Side-chain requirements for a minibinder against KdsC

A binder to a helical surface of nonpolar side chains bordered by charged ones must cover the former without stranding the latter away from water. This problem was examined for a 64-residue minibinder against the bacterial 3-deoxy-D-manno-octulosonate 8-phosphate phosphatase KdsC. All structures and effects on binding came from computational prediction, and none was measured.

Target sequence: MEDLEAKIRRIKMLLLDVDGVMTDGGIILGPGKIEMKRFNTLDGMGITLARAAGLRVGILTGRRSEAVRKRAKELKIDEVQEGSNHKEKGYQQILKKYGLKDEEIAYVGDDVFDIPILKRAGFAVCVASGAEDAKKVSHYVTKKKGGDGAVREVVEMFLEKMGKKEAVLTSIFNSLKEGEK

Starting binder sequence: SPNDKFSRAELYFLYDFLARLLNPAEQAALRREFAEVRGGGASNDESVMWLKDFWPRILKQRAQ

A model of the two together, with the target as the first chain:
Amino acid sequence: MEDLEAKIRRIKMLLLDVDGVMTDGGIILGPGKIEMKRFNTLDGMGITLARAAGLRVGILTGRRSEAVRKRAKELKIDEVQEGSNHKEKGYQQILKKYGLKDEEIAYVGDDVFDIPILKRAGFAVCVASGAEDAKKVSHYVTKKKGGDGAVREVVEMFLEKMGKKEAVLTSIFNSLKEGEK
Amino acid sequence: SPNDKFSRAELYFLYDFLARLLNPAEQAALRREFAEVRGGGASNDESVMWLKDFWPRILKQRAQ
């Protein structure tokens, strides 16, 4: 895999699918409009680490969900694009809004609806539990499954390849005196 | 302590994260000094603050 480090060093935004990436793909439906998802705390800390490293974090999902908006707010995620299976439109809006190029996006997906973005992103990732067609167009396939730490794995690899582990640790320690955990 | 901000798990996450940035001599120093801090009865919060102070010492030593 020539040039993975070079691709990673260009990244300015980590862009994530939700279902099957930040979750295991399970959606729990109840009476009325109750809909629940289970997120993983390893990924939550991963997103915090990515932000401490200076990366923007965004969500690009076809499904509208209050659970996703609540999780995004909790983790201070910069951008949420949802509600369309035509992910390319939301992706273009993100590029325009933040002044970004394809080569500056790392995208983590799992299924066929992710393929148009995986083919464009500067660093394309499919989770271990993802569809074979999505894996085939990705630069990296995670060892961890969606909802089981895959996002955390990607971030740790990024910190290593960007050489940002020391800066992130310093940032975390500095924030400890500011009163937030 | 029940009043600590940091759980044991959070403390050892920070310890492990720091340790992975160290060379073998620095790791040995971390292990030895941290054991003294914990053996002396430091709370989780006190231990996190000690880790916070340990890291700049390493950076300063590397610059010399």

Each variant was made from the running best, initially the starting design, and compared with it. The first was K5Q/K52Y/R62H. Binder K5, in the N-terminal loop, grazed target G179 and K181; in helix 3, K52 lay against target F173 and the like-charged K177, while R62 formed a salt bridge with target E166. The variant's predicted engagement with the target faded. It could not be placed reliably, and loss of the salt bridge was only one possible cause.

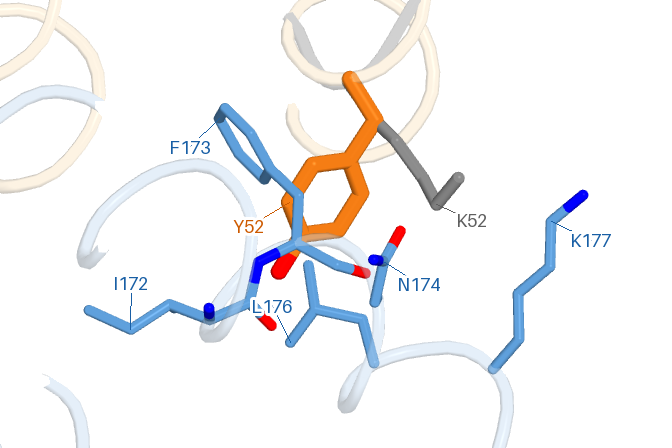
K52Y on the earlier pose near target F173 and K177, with the old side chain gray, the new one orange and target residues blue. Only one of the repeated predictions is pictured each time, with dashes for its possible hydrogen bonds; only those that persist from model to model count as bonds in the text.

F13D/W55T altered F13 in helix 1, which touched target M45, and W55 in helix 3, which covered target E166, L169 and F173 and hydrogen-bonded to T170. Introducing the pair decreased predicted affinity. No dependable complex emerged, plausibly because small polar groups were poor partners for this largely nonpolar surface.

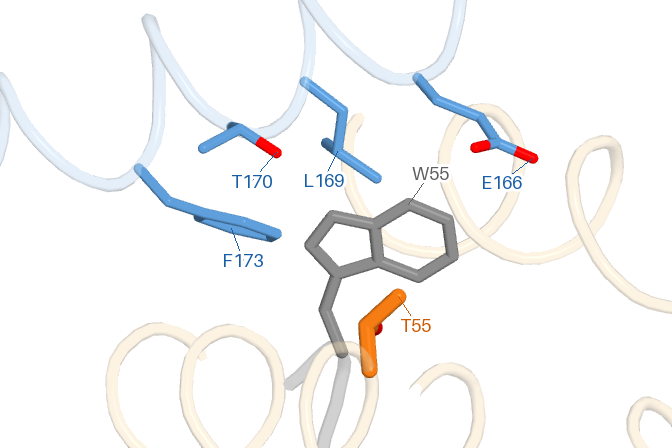
W55T on the earlier pose, with target E166, L169, T170 and F173.

In F17E/L18V, both original helix 1 residues rested on target L169, with F17 also reaching target L49, K165 and V168. The variant's computed affinity decreased. Its position was uncertain, but burying a carboxylate among leucines and valine would probably have been costly.

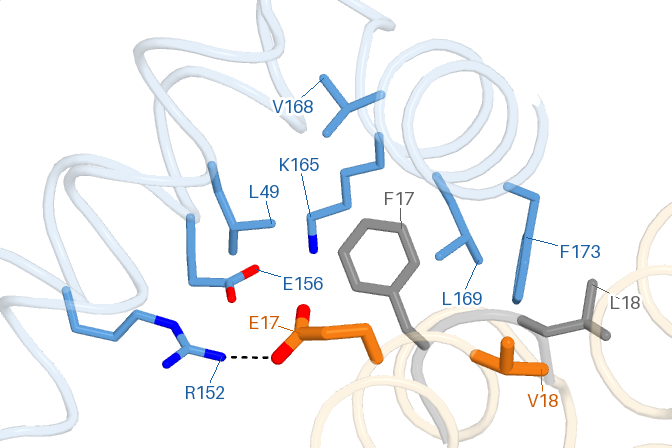
F17E/L18V beside target L49, K165, V168 and L169.

L14V/L18M exchanged two helix 1 leucines that touched target F173 and L169, respectively. Modelled engagement weakened, and the new contacts could not be assigned. Both replacements were nonpolar, suggesting that shape, or valine's low helix propensity, also mattered.

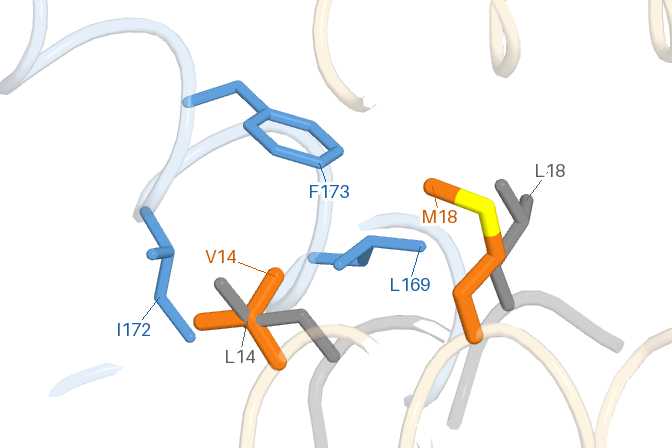
L14V/L18M with target L169, I172 and F173.

E10D/L51Q changed E10 in helix 1, salt-bridged to target K181, and L51 in helix 3, which met target F173. Introducing these edits lowered the expected affinity. No clear binding geometry resulted; either the shorter acid or the amide beside an aromatic ring could have been responsible.

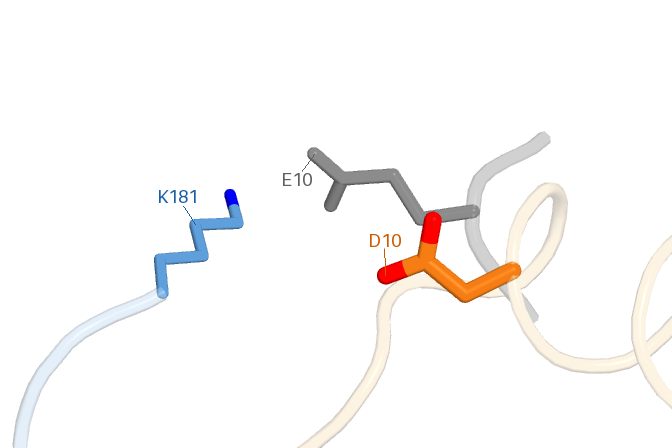
E10D on the earlier pose, with target K181.

F6Y/S7E concerned the binder's loop, where F6 leaned on target L176 and K181 and S7 had no lasting partner. Predicted affinity was roughly maintained, and the edits were not kept. Y6 retained both contacts and E7 gained none, so the added polar groups may simply have faced solvent.

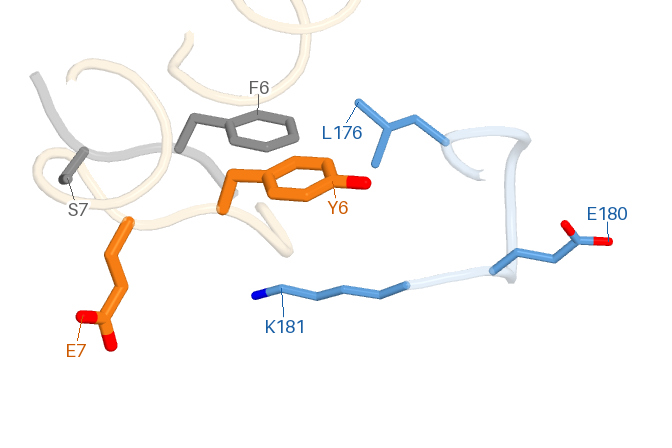
F6Y/S7E with target L176, E180 and K181.

K5F/W55Y replaced the lysine skimming target G179 and K181 and the tryptophan bonded to target T170. Engagement was predicted to fade. The complex was poorly defined; tyrosine may have lacked the indole's breadth and hydrogen-bond geometry, although K5F could also have contributed.

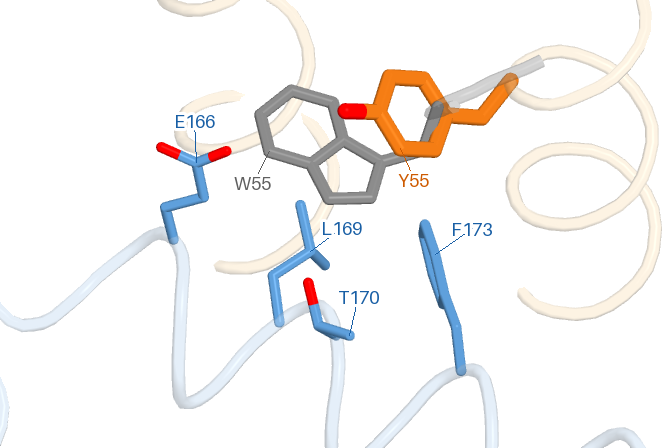
W55Y among target E166, L169, T170 and F173.

L14W/F17Y changed the leucine touching target F173 and the phenylalanine set among target L49, K165, V168 and L169. Introducing the pair greatly increased predicted affinity, and this variant became the running best. W14 spanned target M45, L49, L169, I172 and F173, while Y17 lay against target K165 and L169 and hydrogen-bonded to the K165 backbone. Binder E10 no longer rested on target K181. The indole probably filled space between target helices that leucine had left open, and the hydroxyl may have anchored its ring, but the two effects were not separated.

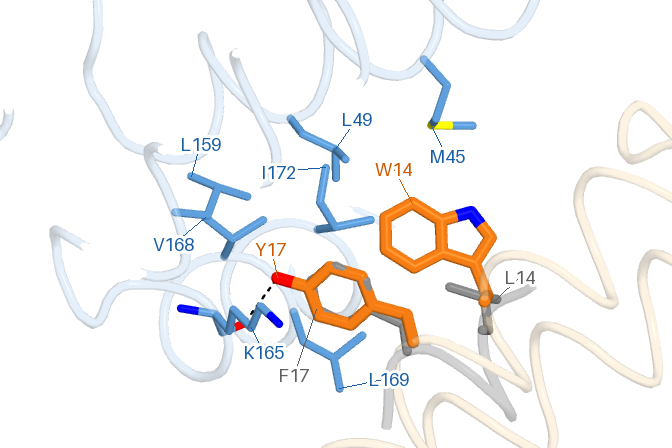
L14W/F17Y with target M45, L49, K165, L169 and I172.

F13L/Y17V altered F13, then touching target M45 and R152, and the tyrosine bonded to target K165. The variant's computed affinity decreased sharply, with no trustworthy placement. Valine could not have supplied that side-chain hydrogen bond, and removing two rings probably left nonpolar surface uncovered.

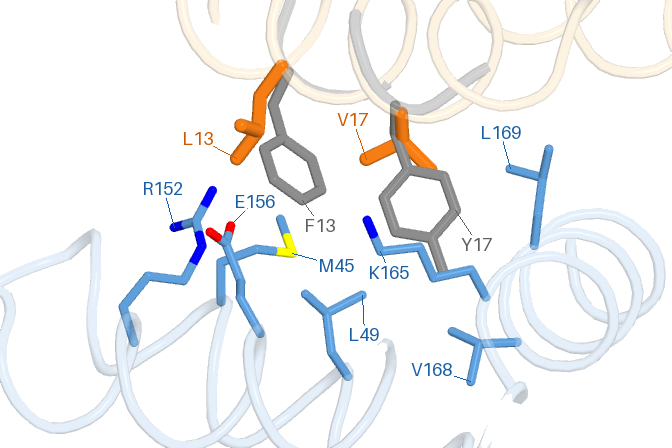
F13L/Y17V on the earlier pose, with target M45, R152, K165 and L169.

Before the edits F6Y/K52M/W55N, binder F6 touched target L176, K52 touched target F173 and L176, and W55 held its broad patch around target T170. Predicted engagement faded markedly, and the interface was unresolved. Since F6Y had been tolerated earlier, the helix 3 edits were the likelier cause, perhaps through loss of the large indole.

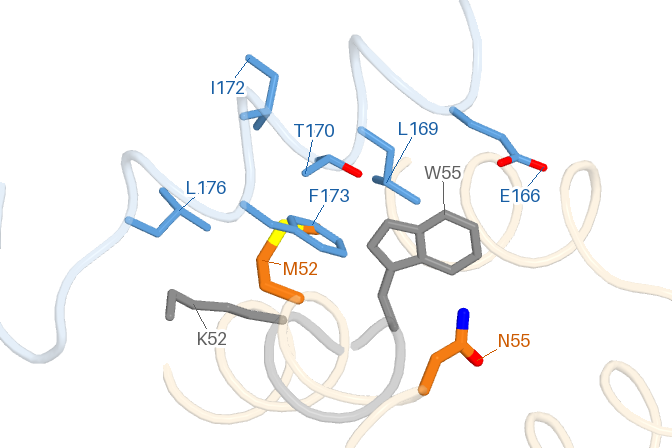
K52M/W55N on the earlier pose, with target L169, T170, F173 and L176.

F6Y/W14L/Y17F combined the loop edit beside target L176 with reversion of the residues spanning target M45 to F173 and bonding to K165. Introducing these edits greatly decreased modelled affinity. Y6 still met target L176, but L14 only brushed target I172 and F173, and F17 contacted target L49, L159, K165 and L169 without the hydrogen bond. This supported the joint value of W14 and Y17.

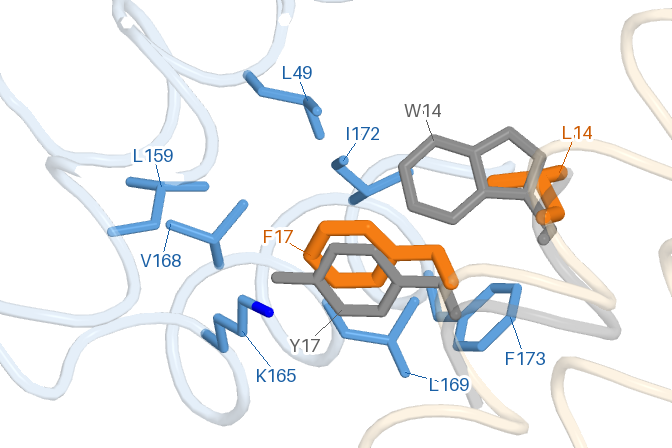
W14L/Y17F with target L49, K165, L169, I172 and F173.

N3D/R20K/P56A changed residues in the loop, helix 1 and helix 3, none in persistent contact with the target. Predicted affinity increased, and all three edits were carried forward. The new residues also lacked stable partners, although binder K52 traded its contact with target L176 for a hydrogen bond to the F173 backbone. The contacts did not readily explain the gain; replacing proline may have steadied helix 3.

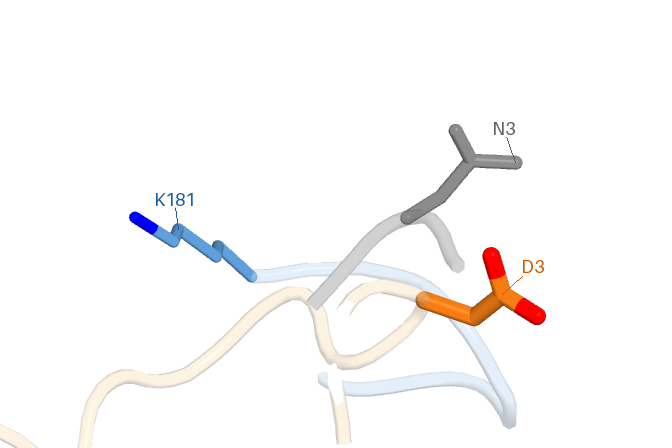
N3D with target K181.

K5L/F13A replaced a lysine that lightly touched target E180 and the ring lying on target M45 and R152. Predicted engagement intensified, making this the running best. L5 lay along target G179, E180 and K181, with a backbone hydrogen bond to K181. A13 kept target M45 and bonded through its backbone to target R152. Binder A9 and E10 gained target T41, and Y17 gained target E156, whereas W14 lost target L49 and L51 lost target F173. The smaller residue may have let helix 1 settle closer, though the loop contacts could equally have helped.

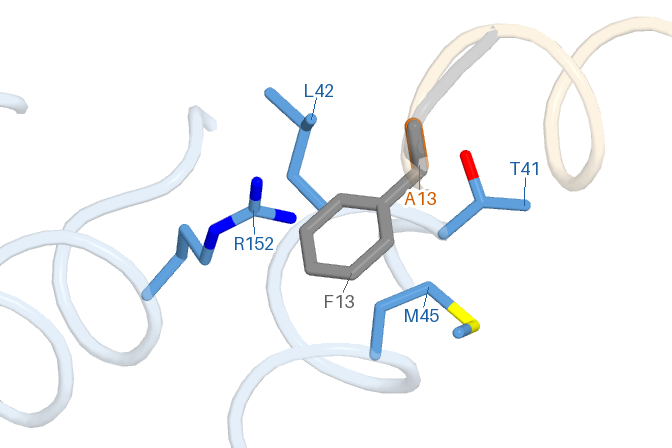
F13A, with the old binder overlaid on the new pose, near target T41, L42, M45 and R152.

A13D/Y17A/R62F altered the binder residues bonded to target R152, K165 and E166, respectively. Introducing them reduced expected affinity severely and left no credible arrangement. An acid beside target M45, a missing ring and a broken salt bridge were all plausible causes.

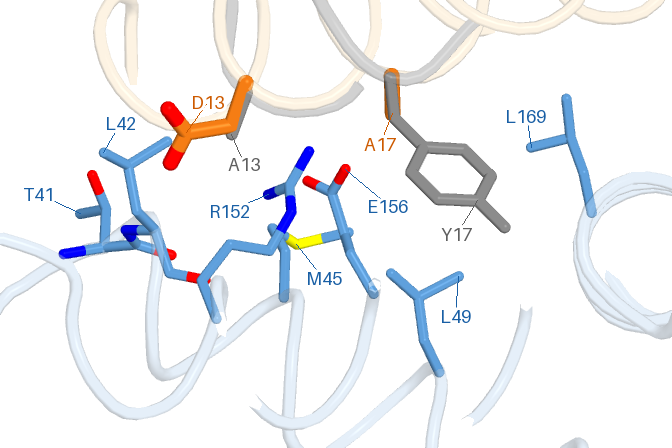
A13D/Y17A on the earlier pose, with target M45, L49, R152 and E156.

R8E/Y17F changed R8, a helix 1 residue without a regular partner, and Y17, which touched target L49, R152, E156 and L169 and bonded to K165. The variant's computed affinity decreased. E8 stayed clear of the target, while F17 kept those neighbours and added target M45 and L159 but lost the hydrogen bond. The hydroxyl therefore seemed worth more than the extra packing, although the charge reversal could not be discounted.

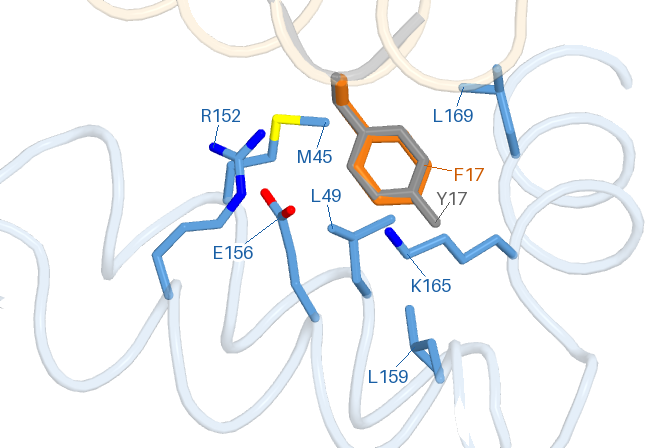
Y17F among target M45, L49, E156, L159 and K165.

L21I/L59H replaced L21 in helix 1, against target K165, E166 and L169, and L59 in helix 3, against target T170. Modelled engagement faded. I21 lost target L169, H59 scarcely reached target T170, and L5 no longer lay against target K181. Binder Y17 gained target L159, and D16 paired with target R152 but approached the like-charged E156. Poorer nonpolar packing probably outweighed these additions.

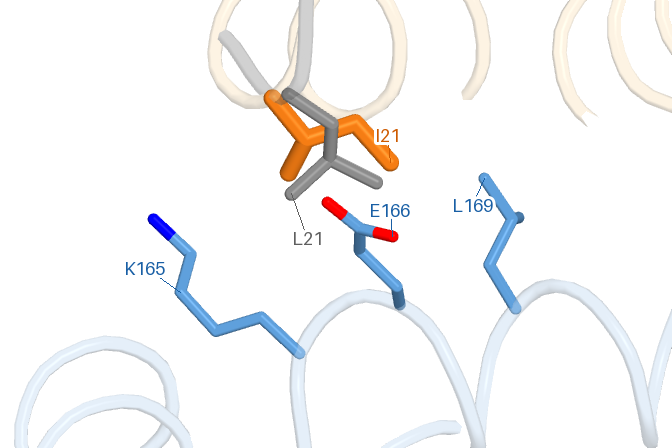
L21I beside target K165, E166 and L169.

L21N/K52Y altered the same helix 1 leucine and the lysine that lay on target F173 and bonded to the backbones of F173 and L176. Introducing the pair greatly decreased predicted affinity. No reliable structure was obtained, but asparagine probably suited target L169 poorly, and tyrosine was unlikely to reproduce lysine's hydrogen bonds.

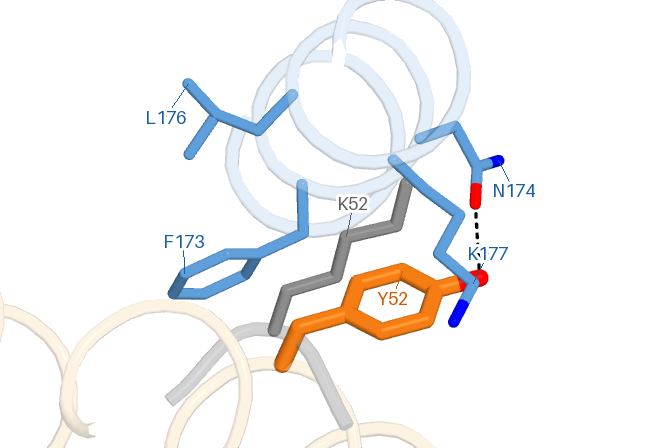
K52Y with target F173, N174, L176 and K177.

The overall best design carried N3D/K5L/F13A/L14W/F17Y/R20K/P56A and was predicted to bind far better than the start. Its confidently modelled interface also included a salt bridge from binder K20 to target E156, and contacts from binder M49 to target L176 and E178.

Final binder sequence: SPDDLFSRAELYAWYDYLAKLLNPAEQAALRREFAEVRGGGASNDESVMWLKDFWARILKQRAQ

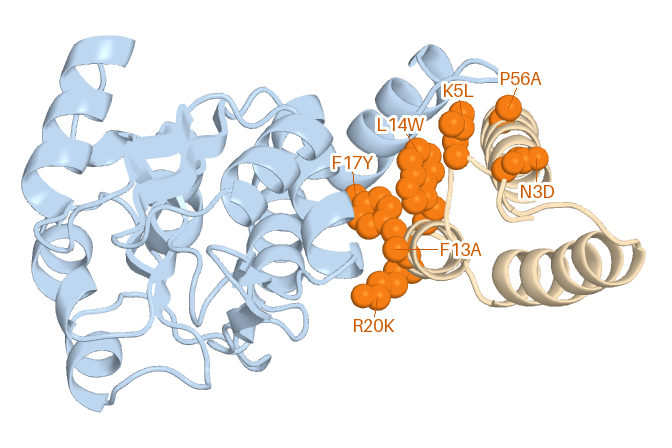
The final complex, with the target pale blue, the binder pale orange and side chains differing from the start as orange spheres.

Taken together, the predictions favored a binder with an aromatic core over target M45, L49, L169, I172 and F173: tryptophan at position 14, tyrosine at 17 bonding to the target K165 backbone, and tryptophan at 55 bonding to target T170. Around this core they favored leucines at binder positions 18, 21 and 59, alanine at 13 together with leucine at 5, and either phenylalanine or tyrosine at 6. At the rim, the preferred design kept K52 for the target backbone, E10 for target K181 and R62 for target E166. The predictions disfavored variants with acids at 13 or 17, smaller residues at 14, 17 or 55, β-branched or polar replacements for the interface leucines, or tyrosine at 52. Because every variant combined edits, these preferences for individual positions remained inferences.